Biochemist: How does a helical minibinder hold a surface where oily side chains sit among polar groups and exposed backbone? It has to cover the former without stripping water from the latter and leaving them unpaired. Our target is UPF0102 protein SAMN06296020_103104, from Clostridiaceae.

Target sequence: MNQVTGKAGEQAALKHLIENGYQLVHRNYRCRLGEVDLIMRREKMLIFVEVKTRKSTQYGLPRESVTYAKQKKIYQIAQQYIQRYRINHLLFRFDVIEILCKNGEEQINHIENAFFFNG

Starting binder: QKKKLFDDPDDAAFFRALLKEFAEEFLQLLRQFRPGETDFAYAQNRFYQLFNRFAKKHGLDPRIARRAYRFFFRFFFRQIERYQRILRRQ

Modelled complex:
Amino acid sequence: MNQVTGKAGEQAALKHLIENGYQLVHRNYRCRLGEVDLIMRREKMLIFVEVKTRKSTQYGLPRESVTYAKQKKIYQIAQQYIQRYRINHLLFRFDVIEILCKNGEEQINHIENAFFFNG
Amino acid sequence: QKKKLFDDPDDAAFFRALLKEFAEEFLQLLRQFRPGETDFAYAQNRFYQLFNRFAKKHGLDPRIARRAYRFFFRFFFRQIERYQRILRRQ
């Protein structure tokens, strides 16, 4: 039986992104501010991806893992990353990928520009 | 019951006016860039700040704000592309 775990969901998201022309830059990037699941690049865009694995019991619930506090933290990590690796010449974006495991199949919902910084 | 963002004449007129105001302020921001500026992450952070002020100023609910953001981001992206083409010709 296929069970969706955080690692399995992350791998499914990565496969989806690669199949859609994204290039992996960092996986599970960690710094003092926290971590980001996937950092991808597509052309002149650097994309910071939050992967959410949804269980059947959570179907239809709000996306609580991408709270305002989480969005701010991911934005701060993104700014630290851009500064550290000197990639100010790229645009950047925050995406969410939701993975729902239903009847042993994975359903992927890729939400581009899922959130923006609201200070 | 729900209306498409730009199919309703009243909604469309509102968003056209909002976009015009936003575009005027954003283009003013771009004119403050030094010639040869390539720090597009900085430009994008200023775009976020401007959009957040507009969303608060006009009291946009989160759903409408998200749709407006995606539309305004395409405008932002087109302006950056235009600017980049100008830089390459210098």

Structural biologist: The binder approaches mainly through helices 3 and 4. Helix 3 faces the target's Asn88 to Phe92 stretch, Tyr75 and Gln79, and reaches the tail around Phe116. Helix 4 lies against the target's Met45, Leu91 and that same tail. All structures and verdicts here come from predictions of the interface, with no affinity measured.

Biochemist: Each round alters the best design so far and is compared with it. What comes of Phe40→Leu + Gln44→Asn, in helix 3?

Structural biologist: The pair is a predicted gain and is carried forward. Leu40 keeps the backbone hydrogen bond to the target's Asn88 and the contact with His89, adding Leu90 and Leu91. Asn44 still bonds to the backbone of the target's Phe92 and now meets Leu91 too. The smaller side chains may settle more snugly, though neither can be credited alone.

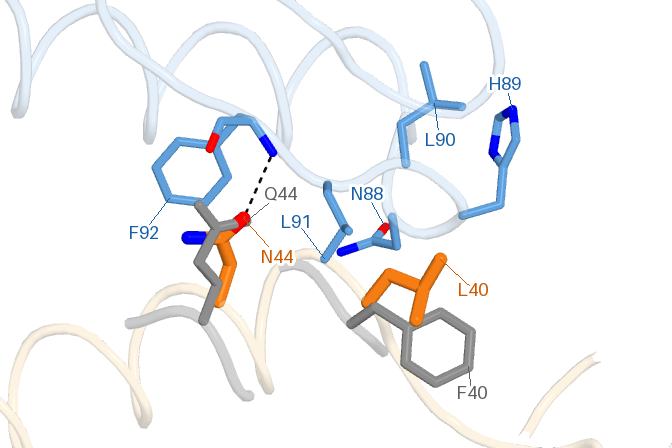
Phe40→Leu + Gln44→Asn beside target residues Asn88 to Phe92, with old side chains gray, new ones orange and the target blue. Throughout, dashed lines are the polar contacts of just the one model drawn; the discussion ignores those that don't recur across predictions.

Biochemist: And Leu40→Val + Asn45→Ser + Tyr69→Met?

Structural biologist: Far inferior by the score, with no reliable placement of the binder. Leu40 lines the target's His89 to Leu91, Asn45 hydrogen-bonds to its Tyr75 and Gln79, and Tyr69 rests on its Asn113 and Phe116. Shorter side chains might fall short of their partners, but the lost ring could matter equally.

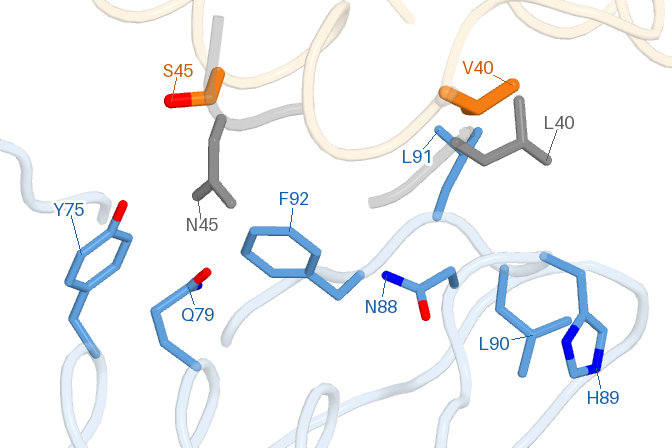
Leu40→Val + Asn45→Ser overlaid on the earlier pose, near the target's Tyr75, Gln79 and Leu91.

Biochemist: What about Phe77→Leu, in helix 4?

Structural biologist: The calculation strongly disfavors it and finds no convincing binding mode. Phe77 lies against the target's Met45 and Leu91. Leucine ought to suit such hydrophobic neighbors, so the contacts leave this result unexplained.

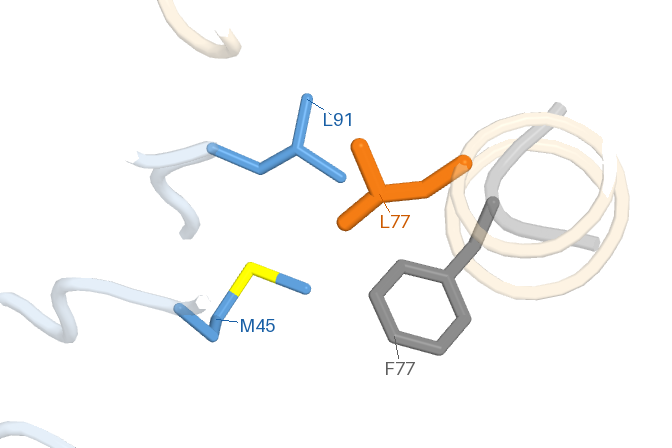
Phe77→Leu overlaid on the earlier pose, by the target's Met45 and Leu91.

Biochemist: How does Ala65→Gln fare, earlier in that helix?

Structural biologist: The score is about level, and alanine stays. Ala65 only grazes the target's Phe116, while glutamine brushes both Phe116 and Asn118. This looks like a rim position, with room for a longer side chain but little for it to grip.

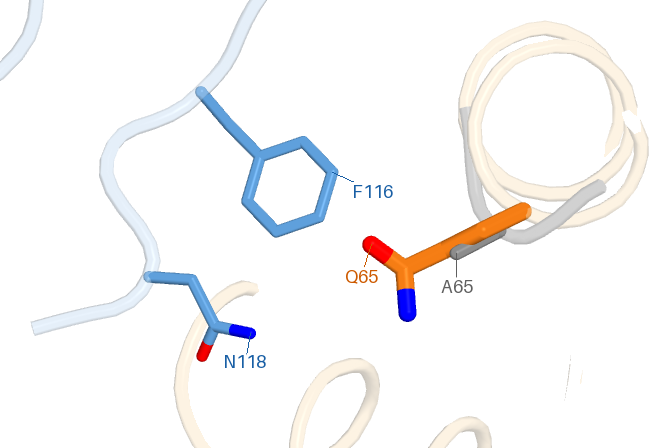
Ala65→Gln near the target's Phe116 and Asn118.

Biochemist: Back in helix 3, Gln49→Arg + Asn52→Ala?

Structural biologist: A large predicted loss, leaving the binder's placement uncertain. Gln49 merely skims the target's Asn118, whereas Asn52 sits against Phe116 and Asn118. Trimming it to a methyl group may loosen the hold on the tail, although the added positive charge could also be responsible.

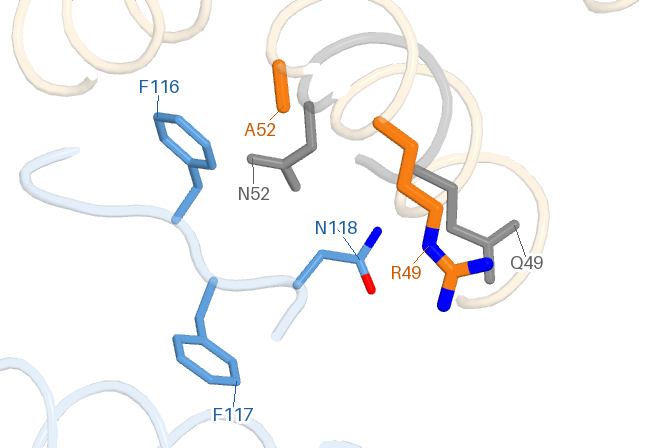
Gln49→Arg + Asn52→Ala overlaid on the earlier pose, beside the target's Phe116, Phe117 and Asn118.

Biochemist: What happens with Phe77→Gln?

Structural biologist: It is superior by the score and joins the best design so far. Glutamine touches the target's Met45 and Leu91 just as phenylalanine does, while the binder's Ala41 loses contact with the target's Ile82. So the ring is dispensable, but these contacts don't reveal why glutamine outperforms leucine.

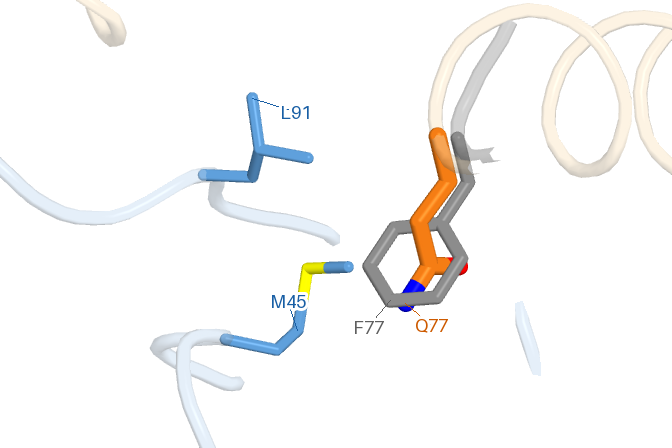
Phe77→Gln next to the target's Met45 and Leu91.

Biochemist: Now Phe51→Val + Tyr69→Phe + Phe73→Thr, across both helices?

Structural biologist: Heavily disfavored by the calculation, with no dependable pose. Phe51 and Tyr69 both lean on the target's Phe116, and Phe73 covers its Met45 and Asn113. Swapping rings for short, branched side chains plausibly leaves gaps, though the missing tyrosine hydroxyl can't be ruled out.

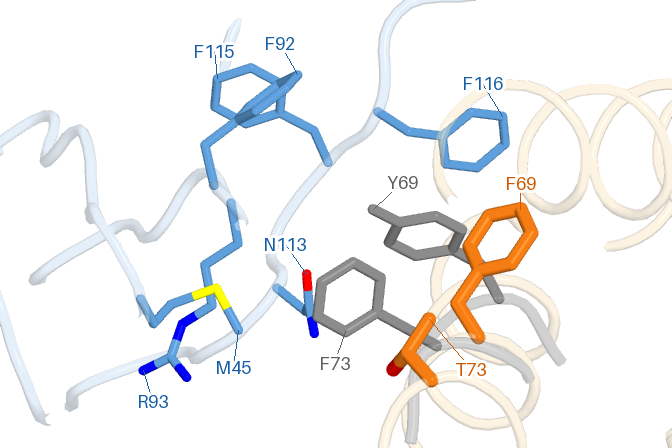
Tyr69→Phe + Phe73→Thr overlaid on the earlier pose, near the target's Met45, Asn113 and Phe116.

Biochemist: And Pro62→Arg, near the start of helix 4?

Structural biologist: Essentially no predicted change, so it isn't adopted. Proline has no consistent partner on the target. Arginine forms a salt bridge with the target's Glu64, as does the binder's Arg66 in this variant. If those pairs are exposed, competition from water may cancel most of their benefit.

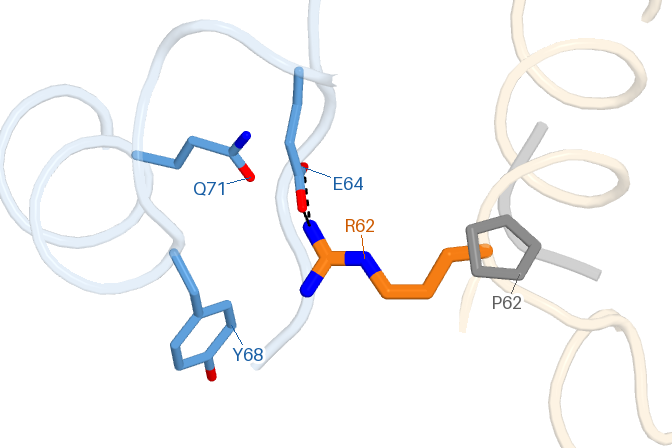
Pro62→Arg with the target's Glu64 among the residues drawn.

Biochemist: Further along, Phe73→Leu + Phe76→Met + Ile80→Asp?

Structural biologist: The score marks it as far inferior, and no clear pose emerges. Phe73 meets the target's Met45 and Asn113, while Phe76 and Ile80 flank its Leu91. Losing rings and placing a carboxylate beside a leucine could each hurt; this round can't separate them.

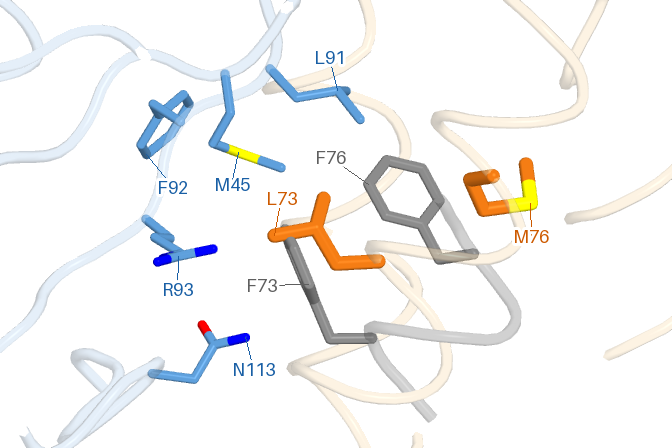
Phe73→Leu + Phe76→Met overlaid on the earlier pose, by the target's Met45, Leu91 and Asn113.

Biochemist: What do you get for Asp39→Gly + Asn45→Glu + Arg70→Phe?

Structural biologist: A steep predicted loss, without a trustworthy complex. Asp39, in the loop before helix 3, touches the target's Asn88. Asn45 bonds to the target's Tyr75 and Gln79, and Arg70 to the backbone of its Glu112 and Asn113. Neither glutamate nor phenylalanine offers a side-chain hydrogen-bond donor, which may leave target groups unsatisfied.

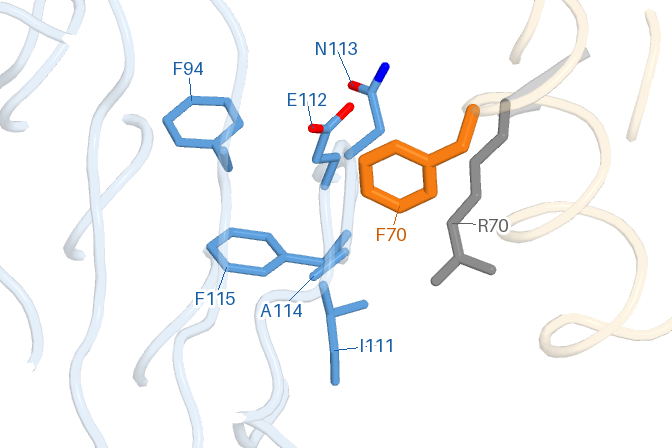
Arg70→Phe overlaid on the earlier pose, alongside the target's Glu112, Asn113 and Ala114.

Biochemist: Phe76→Val by itself?

Structural biologist: The calculation disfavors it sharply and cannot place the binder with confidence. Phe76 rests on the target's Leu91. Valine is hydrophobic too, but shorter and less comfortable in a helix, so reach or helix stability may be what is lost.

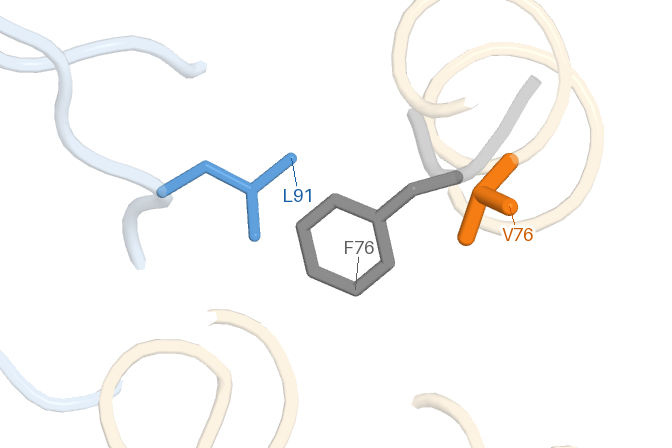
Phe76→Val overlaid on the earlier pose, beside the target's Leu91.

Biochemist: And Phe73→Tyr?

Structural biologist: Also a large predicted loss, with an uncertain pose. The only addition is a hydroxyl on the ring that meets the target's Met45 and Asn113. I infer a close fit, with either no space or no hydrogen-bond partner for that group.

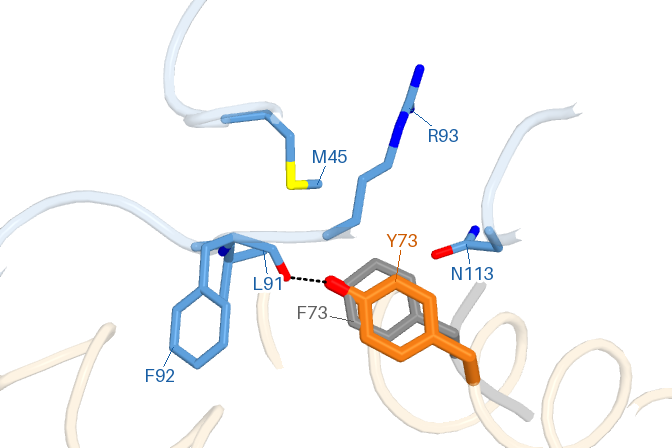
Phe73→Tyr among the target's Met45, Phe92, Arg93 and Asn113.

Biochemist: How about Asp39→Asn + Phe73→Lys + Ile80→Ala?

Structural biologist: It is inferior by a wide margin in the score, with no settled binding mode. Lysine brings charge to the spot beside the target's Met45, alanine offers its Leu91 less surface than isoleucine, and the neighbor of its Asn88 becomes neutral. Position 73 is a reasonable suspect, but isn't isolated here.

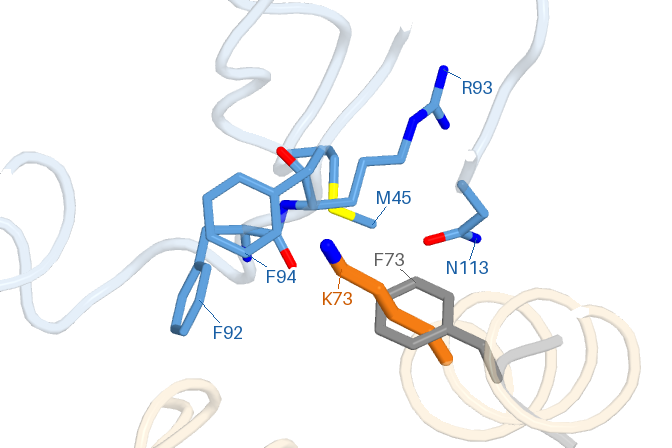
Phe73→Lys overlaid on the earlier pose, near the target's Met45, Arg93 and Asn113.

Biochemist: Then Asp39→Gly + Asn44→Asp + Pro62→Glu?

Structural biologist: Strongly disfavored by the calculation, and again the pose is unreliable. Aspartate has asparagine's shape but lacks the amide NH2, probably needed for the bond to the backbone of the target's Phe92. Glycine also removes the side chain beside the target's Asn88, and Glu62 might repel its Glu64, so the cause stays open.

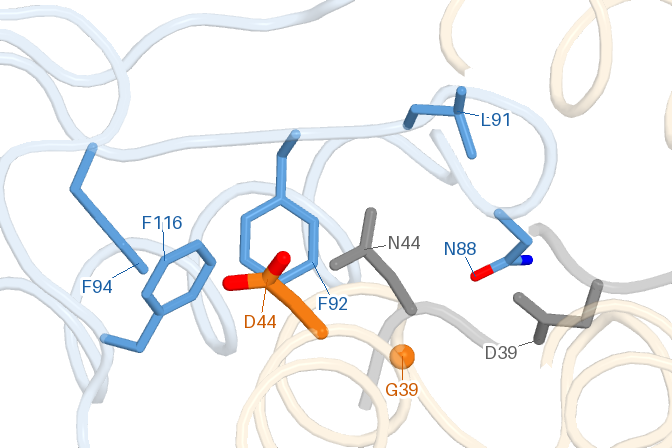
Asp39→Gly + Asn44→Asp near the target's Asn88, Leu91 and Phe92.

Biochemist: What does Phe73→Leu do alone?

Structural biologist: It gives a large predicted loss and no credible pose, so it could account for the earlier triple replacement containing it. Hydrophobicity alone seems insufficient against the target's Met45 and Asn113. Taken with tyrosine, this suggests a preference for a flat, unsubstituted ring.

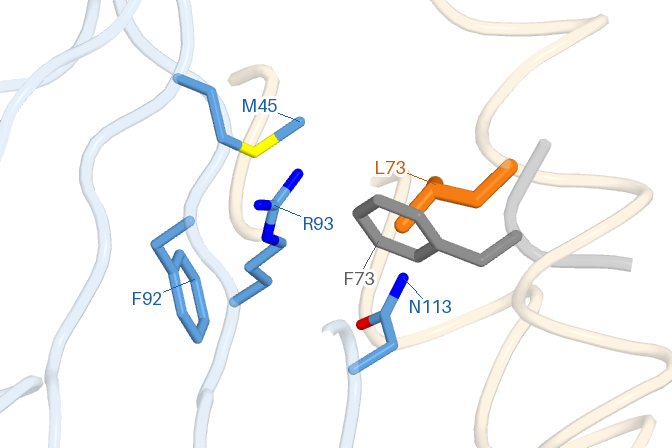
Phe73→Leu overlaid on the earlier pose, with the target's Met45, Phe92, Arg93 and Asn113.

Biochemist: And Tyr48→Ile, in helix 3?

Structural biologist: The calculation favors it, and it is kept. Tyrosine touches the target's Tyr75, Phe92, Phe94 and Phe116; isoleucine retains only Phe92. Elsewhere, the binder's Arg66 gains a salt bridge to the target's Glu64. Perhaps a compact side chain lets the helix seat more comfortably, but the contacts alone wouldn't forecast a gain.

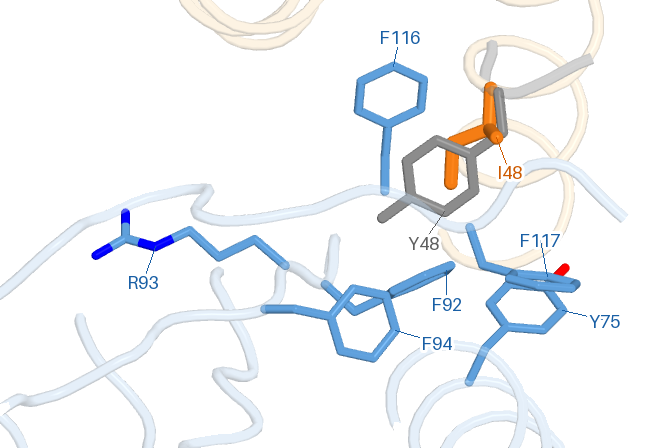
Tyr48→Ile facing the target's Tyr75, Phe92, Phe94 and Phe116.

Biochemist: What follows from Leu40→Ile + Asn44→Ser?

Structural biologist: The pair is far inferior by the score, though a pose remains to inspect. Ile40 preserves leucine's contacts and reaches the target's Leu91. Ser44 still touches the target's Phe92 but loses both Leu91 and the hydrogen bond to the Phe92 backbone. That points toward serine being too short, without clearing isoleucine.

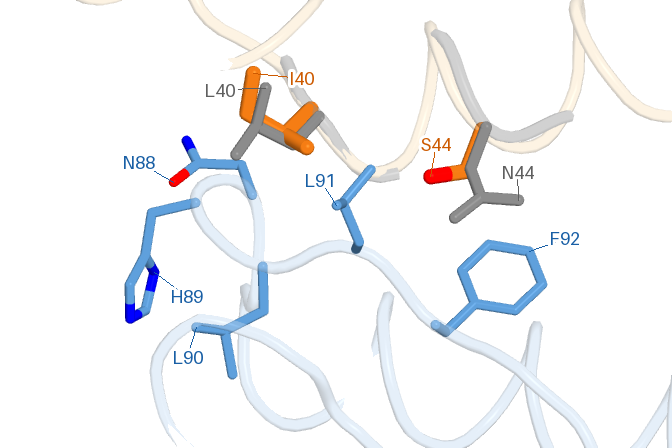
Leu40→Ile + Asn44→Ser along target residues Asn88 to Phe92.

Biochemist: And Tyr69→Asp, in helix 4?

Structural biologist: The predicted loss is large, and the binder has no well-defined position. Tyr69 lies on the target's Phe116. A short carboxylate can't supply a ring's broad surface and is costly to bury, which probably explains it.

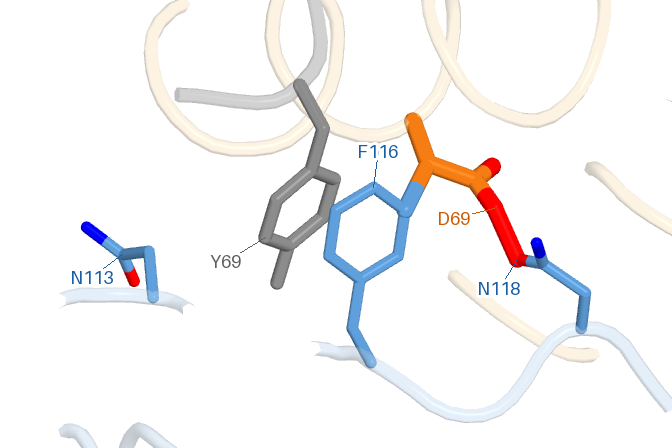
Tyr69→Asp overlaid on the earlier pose, near the target's Asn113, Phe116 and Asn118.

Biochemist: What about Glu37→Pro + Arg66→Lys + Gln77→Ile?

Structural biologist: Together they are favored by the calculation and retained. Pro37 brushes the target's His89, where glutamate has no regular partner. Lys66 gives up the salt bridge to the target's Glu64 and skims Ala114 and Phe116, while Ile77 touches its Met45 and Leu91 more lightly than glutamine. Meanwhile the binder's Leu40 picks up the target's Leu91, and Ala41 gains packing and a backbone hydrogen bond with Asn88, which Asp39 no longer touches. Proline may stiffen the loop and help seat helix 3, but no replacement can claim the gain individually.

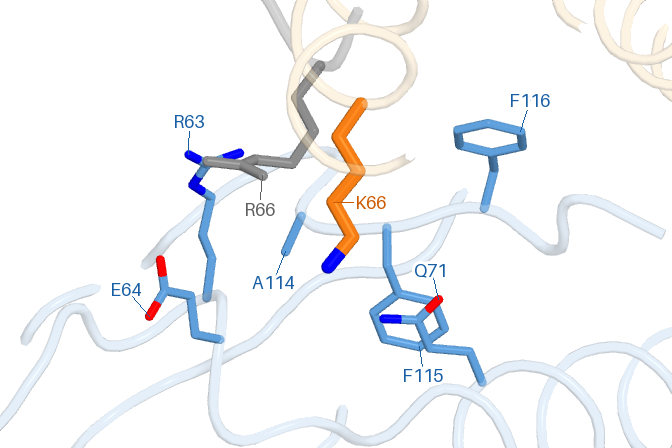
Arg66→Lys near the target's Glu64, Ala114 and Phe116.

Biochemist: Which design comes out best overall?

Structural biologist: That last one, carrying Glu37→Pro + Phe40→Leu + Gln44→Asn + Tyr48→Ile + Arg66→Lys + Phe77→Ile relative to the start. It is far superior to the starting binder by the score, and its interface is predicted with confidence.

Final binder: QKKKLFDDPDDAAFFRALLKEFAEEFLQLLRQFRPGPTDLAYANNRFIQLFNRFAKKHGLDPRIAKRAYRFFFRFFIRQIERYQRILRRQ

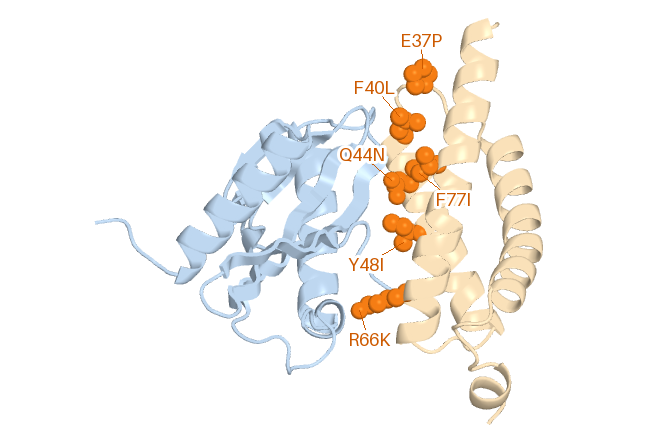
The whole final complex, target pale blue and binder pale orange, with side chains that differ from the start as orange spheres.

Biochemist: So what does this target want from a binder?

Structural biologist: The predictions favor pairing its backbone while covering the hydrophobic side chains nearby. In helix 3, Leu40 and Ala41 make backbone hydrogen bonds in the target's Asn88 to Leu90 loop. Neutral amides suit positions 44, 45 and 52, reaching the target's Phe92 backbone, Tyr75 and Gln79, and Phe117 backbone, respectively. Arg70 bonds to the backbone of the target's Asn113 and Ala114. Evidence for these polar positions comes from combined replacements.

The firmest preferences are aromatic: Phe73 against the target's Met45 and Asn113, Phe76 against its Leu91, and Tyr69 against its Phe116, which Phe51 also touches. Position 48 prefers compact isoleucine to tyrosine, and position 77 accepts glutamine or isoleucine, though leucine fares poorly.

The calculations argue against leucine or tyrosine at 73, valine at 76 and aspartate at 69, and more tentatively against shortening or charging the amides at 44 and 45. They also give little reason to chase glancing contacts at the rim or salt bridges to the target's Glu64.